# A nanobody against an HMA domain, side chain by side chain

The starting design was a 126-residue nanobody (VHH), modelled against an HMA domain-containing protein from Bacillaceae.

Target sequence: MEQQDVIKIHGPLSQKDTDEIVRSLNGVWGVLKADVNQESGEARIGYDKNAASIQDFQQAIRDSGYDIETDNQNLPGK

Starting nanobody: EVQLVESGGGVVQPGGSLRLSCAASGFTVSDYNMYWYRQAAGIERELIASITVDGATNYVDSVKGRFTISRDNSENTMYLQMNSLRAEDTGLYYCAKQATWDEVIRSSDPDGFLVWGQGTLVTVSS

Predicted structure:
């Protein structure tokens, strides 16, 4: 039922950035608690594992305009 | 002290309607994300509806178009309007509030991210 995960967001993040990310995460179906540590760039997310997955939160962060630490977020130099 | 008290459950025929209430004390309902869960016998609690601080609502697919979550700040109460009820909607219905950091620390369940009401029983049968 309840699950916790951490997503690392590439920084630097302002306080305005962290507020925006928290608001975006709180809008995702199944999220129960979200906060972002400005200094570390870590988003800690508690969620209902039957309603959401980590990919849903990753996508919400990307849709808000922020990069996250995954294999897919860095484009090779073209 | 934070309390959530559900009411409005009962026995209803298929196709009928009920309105559940979640009376809150110790906090303002509009300051937190709020949730409705239900639990049928022998299965895990299911998230069925949510309302964010900004007032955005979401539902699980099986209740979309039939259930409506709302809140009334003057009564400090959240509601779940349930229409077109079906036998599979039978269960205990819980309201829940997004926990604060202090509530997580004080919880006997250190993994708990929600503060729960006691539940109200809804039975849909002919």
């Amino acid at each position: 039922m309840e699950q916790q995960d951490v997503i690392k967001i590439h920084g630097p993040l302002s306080q305005k950035d962290t507020d925006e990310i928290v608001r975006s995460l709180n809008g995702v179906w199944g999220v129960l608690k979200a906060d972002v540590n400005q200094e570390s760039g870590e988003a800690r997310i508690g969620y209902d594992k039957n309603a959401a997955s980590i990919q849903d939160f990753q996508q919400a962060i990307r849709d808000s305009g922020y990069d996250i630490e995954t294999d897919n977020q860095n484009l090779p130099g073209k | 002290e934070v309390q959530l008290v559900e009411s409005g459950g009962g026995v209803v025929q298929p196709g009928g309607s009920l309105r559940l209430s979640c009376a809150a004390s110790g906090f303002t309902v509009s300051d937190y994300n709020m949730y409705w869960y239900r639990q049928a016998a022998g299965i895990e609690r299911e998230l069925i509806a949510s309302i964010t601080v900004d007032g955005a609502t979401n539902y699980v697919d099986s209740v979309k178009g039939r259930f409506t979550i709302s809140r009334d700040n003057s009564e400090n109460t959240m509601y779940l309007q349930m229409n077109s009820l079906r036998a599979e909607d039978t269960g205990l219905y819980y309201c829940a509030k997004q926990a604060t950091w202090d509530e997580v620390i004080r919880s006997s369940d250190p993994d708990g991210f929600l503060v729960w009401g006691q539940g109200t029983l809804v039975t849909v049968s002919s």

The nanobody lay across the end of a target helix, the following loop and the neighbouring strands. CDR1 met the backbone of target N26 and V31, CDR2 reached target R23 and W29, and CDR3 covered the strands around target L32 and K33. The framework also took part: L47 and V60 rested on target W29, Y37 hydrogen-bonded to target D48, and E44 to target M1 and N50. Numbering is sequential along each chain and follows no antibody scheme.

All structures and binding effects described here came from computational prediction, not from experiments. Each round mutated the best design so far, called the reference.

## Around the target's N26 to K33 stretch

Round 1 made S50→P in CDR2, where the serine only grazed target W29. The variant came out behind in the prediction and could not be placed confidently on the target. Proline restricts the backbone and removes an amide hydrogen, so it may have distorted the nanobody's local structure.

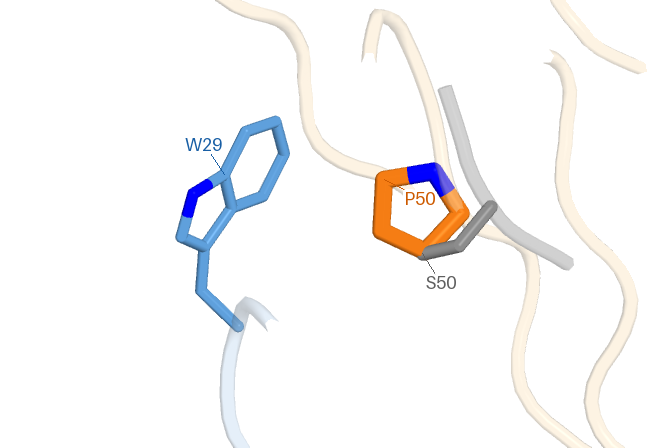
S50→P beside target W29, with the old side chain in gray, the new one in orange and the target in blue. Each close-up shows one of several predicted models, with close polar atoms joined by dashes; some don't hold up in repeat predictions, and the text doesn't count them.

Round 2 combined A99→L/F113→Y/L114→M in CDR3. The backbone of A99 had hydrogen-bonded to target K33, F113 had nestled among target E2, Q4, L32, K33 and G46, and L114 had leaned on target L32. This design fell far behind, with no reliable pose. Crowding is plausible, but no single mutation can be blamed.

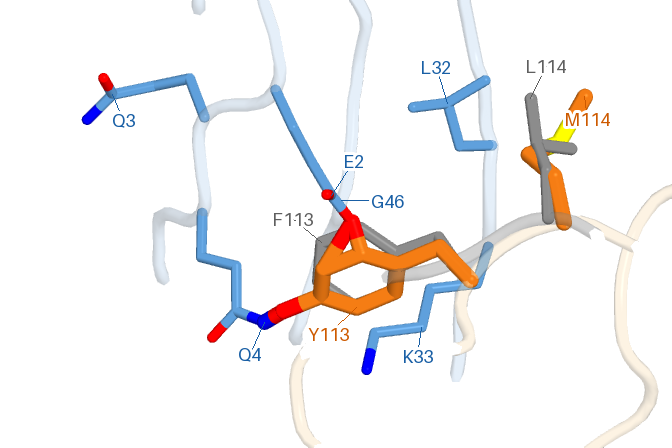
F113→Y/L114→M with target E2, Q3, Q4, L32, K33 and G46.

In round 3, N33→Q lengthened a CDR1 side chain that hydrogen-bonded to the backbone of target N26. It came out ahead and became the reference. Glutamine made the same bond, so its extra methylene perhaps let the amide reach its partner with a more comfortable geometry.

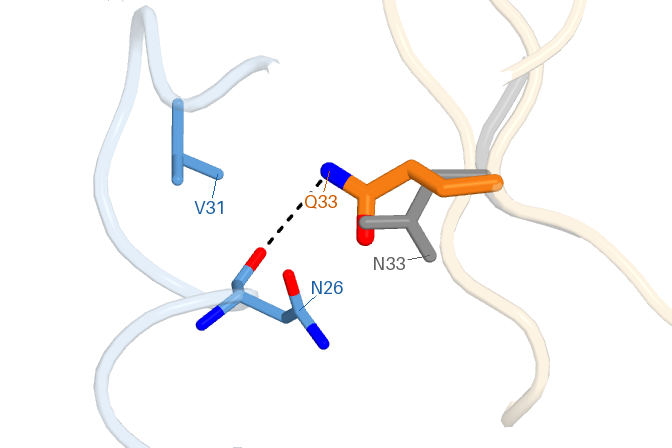
N33→Q with target N26 and V31.

Round 4 tried Q98→W in CDR3, replacing a glutamine that lay against target L32 and hydrogen-bonded to its backbone. The prediction put it far behind and gave no dependable placement. A rigid indole probably could not reproduce the slim amide's fit along the strand.

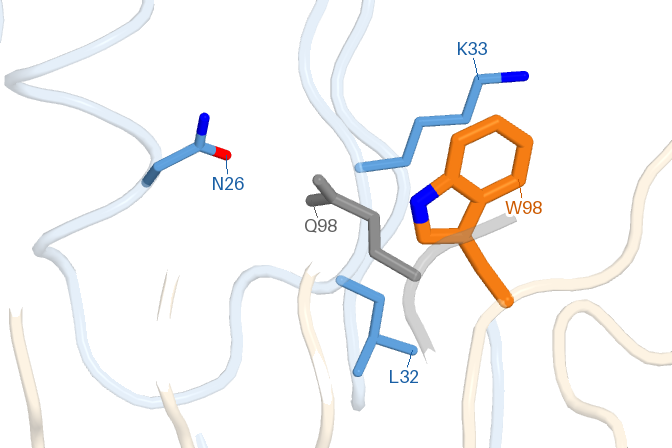
Q98→W with target N26, L32 and K33.

## CDR3 at the target's N-terminus, and the other binding loops

Round 5 made D111→E, at a CDR3 position that just brushed target E2. The result was about level, and the reference stayed. Glutamate touched E2 just as lightly, suggesting that the length of the acid mattered little at this edge.

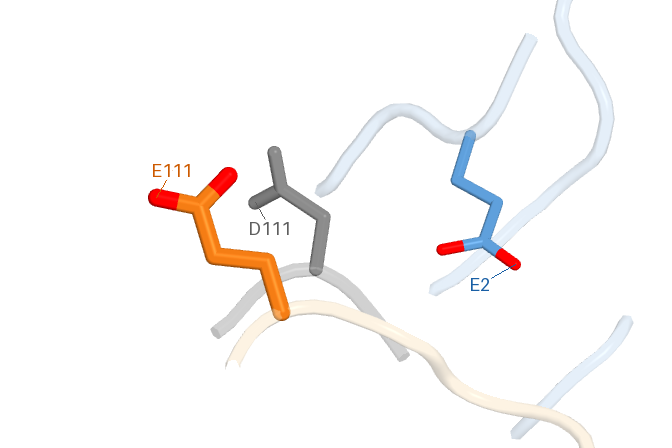
D111→E beside target E2.

Round 6 brought together N58→R/Y59→F/F113→I. In CDR2, N58 had rested on target W29 and Y59 had skimmed it, while F113 occupied its patch on the target's strands. The combination came out behind. R58 kept W29, leaned on target G27 and bonded to its backbone, and F59 remained marginal. I113 lost target K33, which binder Q98 now touched. The loss of the ring at 113 may have outweighed the gains, though the mutations were not separated here.

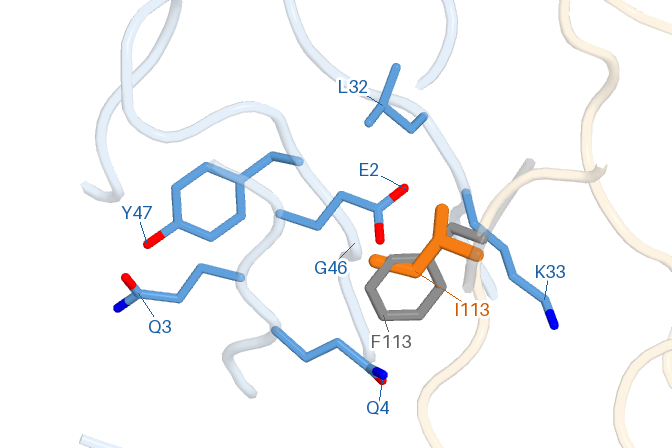
F113→I with target E2, Q3, Q4, L32, K33, G46 and Y47.

Round 7 tested Q33→L/D54→N/L114→G. The old residues supplied, respectively, a hydrogen bond to the target's N26 backbone, a salt bridge to its R23 and packing on its L32. This variant landed far behind. L33 touched N26 without bonding, N54 hardly reached R23, and G114 had no lasting contact. Binder A99 also lost its bond to target K33, although Q98 and W101 picked up target K33 and D35. Weakening all three loops together probably cost more than these additions returned.

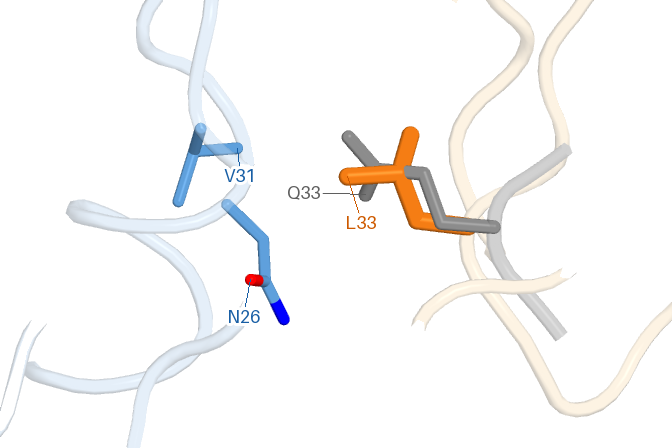
Q33→L with target N26 and V31.

Round 8 made Y35→I/D54→E/D111→N. Y35 in CDR1 had bonded to the backbone of target V31 and L32 while lying against L32, D54 had paired with target R23, and D111 had grazed target E2. The design came out behind in the prediction. E54 preserved the salt bridge and N111 settled against E2, but I35 scarcely met L32, and binder Q33 switched its bond from target N26 to V31. Losing tyrosine's reach and hydroxyl is a likely cause, though it was not isolated.

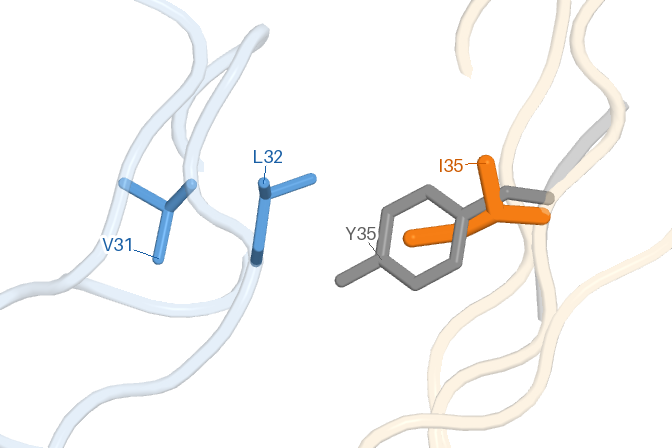
Y35→I with target V31 and L32.

In round 9, F113→S removed the ring lying among target E2, Q4, L32, K33 and G46. It finished roughly even with the reference and was not carried forward. Serine still touched L32 and hydrogen-bonded to E2 through both backbone and side chain. Elsewhere, binder Q33 gained packing on target N26, and A99 lost its bond to target K33. The new polar contacts may have compensated for the missing ring.

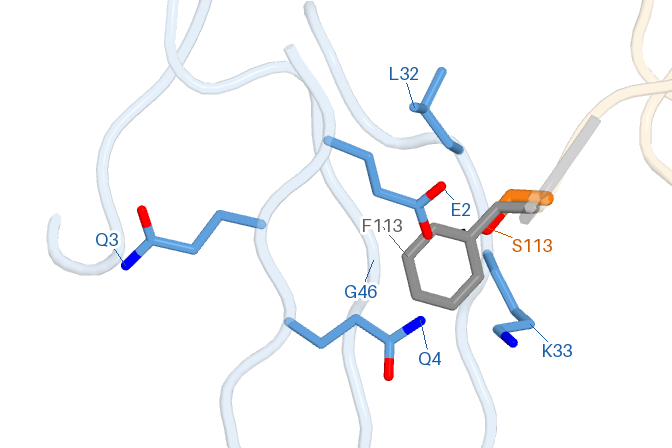
F113→S with target E2, Q3, Q4, L32, K33 and G46.

## CDR2 beside target W29

Round 10 introduced N58→V where asparagine sat against target W29. The variant came out far behind, and its position on the target was uncertain. Valine branches close to the backbone and cannot hydrogen-bond through its side chain, either of which might suit this loop poorly.

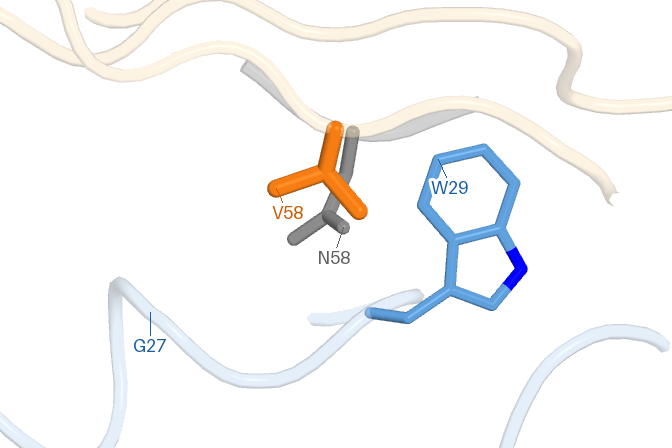
N58→V with target G27 and W29.

Round 11 combined Y35→D/N58→Y/Y59→R, changing the tyrosine bonded to the target's V31 and L32 backbone, along with two neighbours of target W29. The prediction placed it far behind. With no trustworthy pose, there were no contacts to explain why, though a short, charged aspartate would be expected to substitute poorly for Y35.

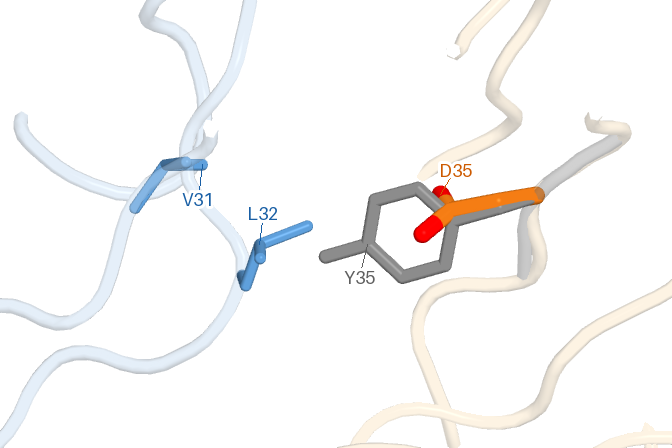
Y35→D with target V31 and L32, the variant being overlaid on the earlier design's pose.

Round 12 tried N58→Q, extending the amide that rested on target W29. This came out ahead, giving a new reference with both Q33 and Q58. The glutamine kept W29 and added a hydrogen bond to the backbone of target G27, probably thanks to its longer reach. Arginine had also bonded there in round 6, but the accompanying mutations obscured its effect.

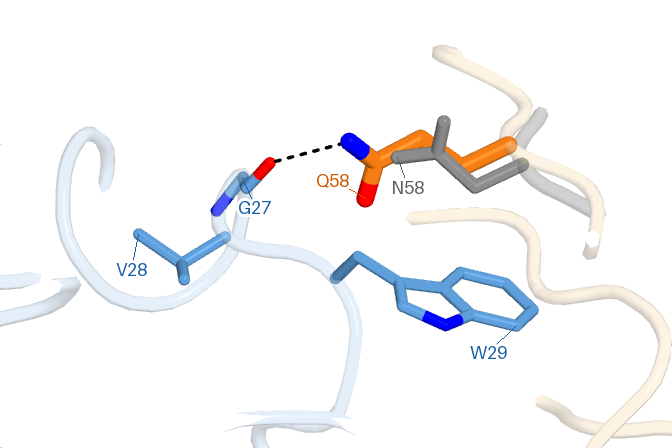
N58→Q with target G27, V28 and W29.

## The target's strands and the adjoining helix

Round 13 made D102→E/V104→I/D111→N in CDR3. Neither D102 nor V104 had a consistent target contact, and D111 only skimmed target E2. The trio came out ahead in the prediction and entered the reference. I104 now reached target K33 and N111 lay against E2, while E102 still had no steady partner. Binder Q98 and W101 gained contact with target K33 and D35, respectively. The loop seemed to fit more closely, perhaps helped by removing a negative charge near E2, but the credit belongs to the set.

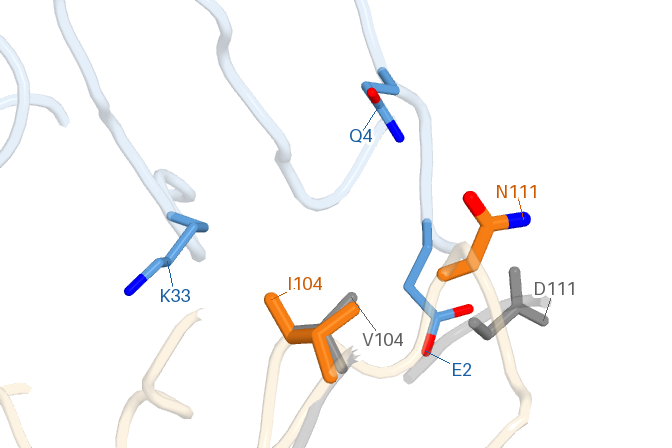
V104→I/D111→N with target E2, Q4 and K33.

Round 14 tested Q33→F/Q58→E/I104→V. The two glutamines had bonded to the backbone of target N26 and G27, and I104 had touched target K33. This design fell behind. F33 and E58 stayed against target N26 and W29, but both hydrogen bonds disappeared, and V104 lost K33. Binder Q98 and W101 shed packing too, while P110 bonded to target Q4 and N111 met target Q3. The lost bonds may have contributed, since neither phenylalanine nor charged glutamate can donate to a backbone carbonyl.

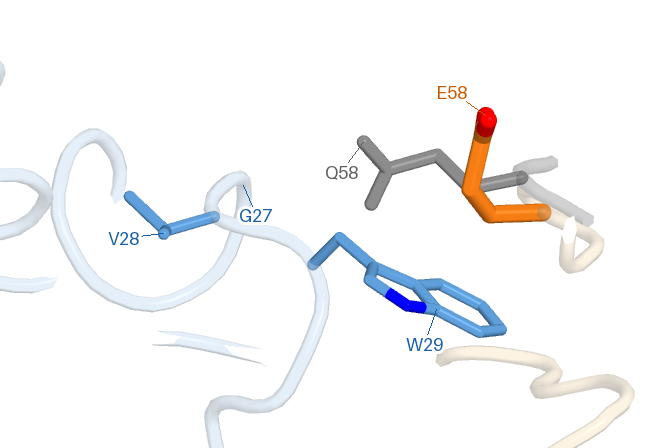
Q58→E with target G27, V28 and W29.

In round 15, Q98→L replaced the amide that bonded to the target's L32 backbone and lay against L32 and K33. It came out far behind. Leucine made only glancing contact with those residues, and binder Q33, Y35 and A99 lost their bonds to target N26, V31 and K33. New backbone bonds ran from F113 and L114 to target E2. Together with the tryptophan result, this suggests that Q98 held a wider hydrogen-bond network in register.

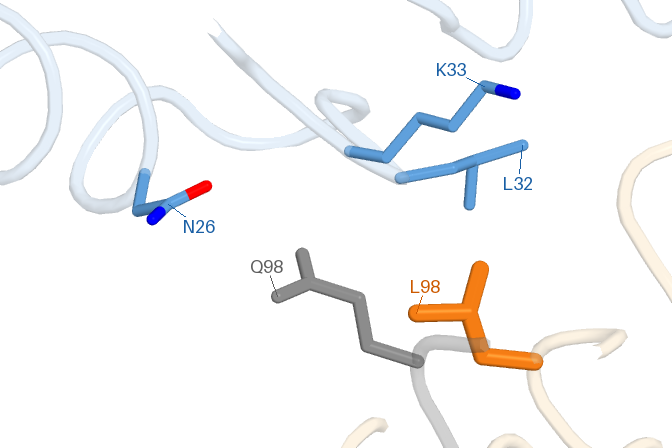
Q98→L with target N26, L32 and K33.

Round 16 made F113→I alone, at the ring contacting target E2, Q4, L32, K33 and G46. The prediction left it far behind the reference. Isoleucine kept most of that patch and added a backbone bond to E2, but lost K33. Binder W101 also lost target D35, while Y35 gained a bond to the target's L32 backbone. A branched side chain may fit less well than a flat ring, although the contacts do not explain so large a drop.

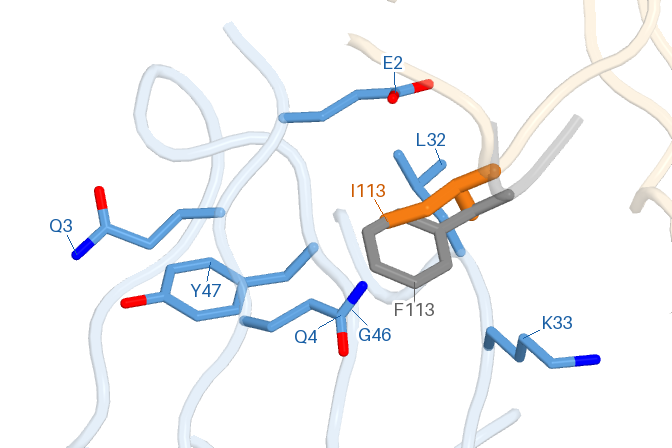
F113→I among target E2, Q3, Q4, L32, K33, G46 and Y47.

Round 17 tried D54→Y, exchanging the CDR2 acid that formed a salt bridge with target R23. The two designs came out about level, so D54 stayed. Tyrosine lay against the arginine, suggesting that aromatic packing could stand in for the charge pair.

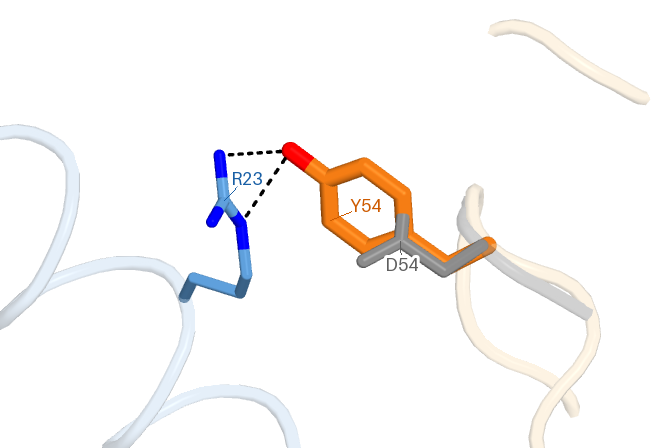
D54→Y beside target R23.

Round 18 made F113→V, again replacing the ring among target E2, Q4, L32, K33 and G46. Valine came out behind. It traded packing on E2 for a backbone hydrogen bond and kept the other contacts. Binder Y35 and P110 gained bonds to target L32 and Q4, but binder D109 moved close to the similarly charged E2. That repulsion and the smaller, branched side chain may have offset the added bonds.

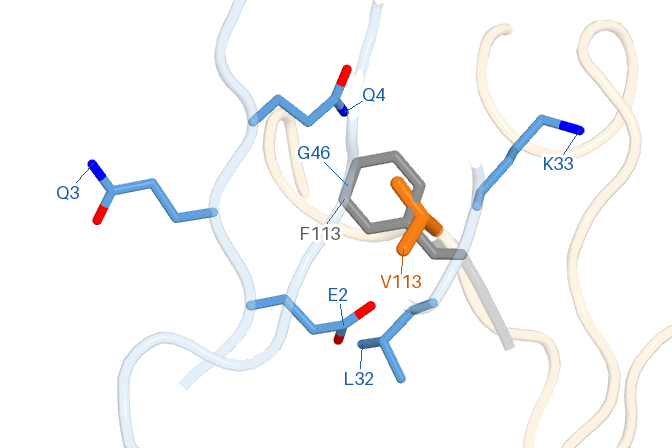
F113→V with target E2, Q3, Q4, L32, K33 and G46.

## The interface as a whole

The best design was the reference set in round 13, carrying N33→Q/N58→Q/D102→E/V104→I/D111→N. It came out far ahead of the starting nanobody in the prediction, with a confidently modelled interface.

Final nanobody: EVQLVESGGGVVQPGGSLRLSCAASGFTVSDYQMYWYRQAAGIERELIASITVDGATQYVDSVKGRFTISRDNSENTMYLQMNSLRAEDTGLYYCAKQATWEEIIRSSDPNGFLVWGQGTLVTVSS

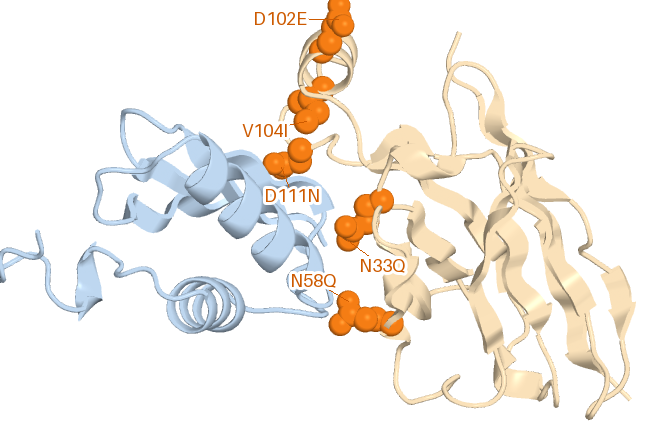
The final complex, with the target in pale blue, the nanobody in pale orange and side chains that differ from the start as orange spheres.

Against this target, the predictions favored a binder that hydrogen-bonds to the exposed backbone from N26 to L32. Glutamine was preferred at binder positions 33, 58 and 98, each supported by a single-mutation comparison. Binder Y35 belonged to the same network, though it was changed only alongside other residues.

Around those bonds, the favored design packed L47, Q58 and V60 against target W29, F113 and L114 against target L32, and W101 and I104 against target K33. Neutral N111 sat beside target E2, while framework Y37 and E44 held target D48, M1 and N50. There was some latitude: position 54 accepted either aspartate or tyrosine opposite target R23, and a hydrogen-bonding serine matched phenylalanine at 113 in an earlier reference.

The predictions argued against proline at binder position 50, valine at 58, leucine or tryptophan at 98, and isoleucine or valine at 113. Above all, they favored keeping polar side chains long enough to reach the target's backbone over exchanging them for hydrophobic bulk.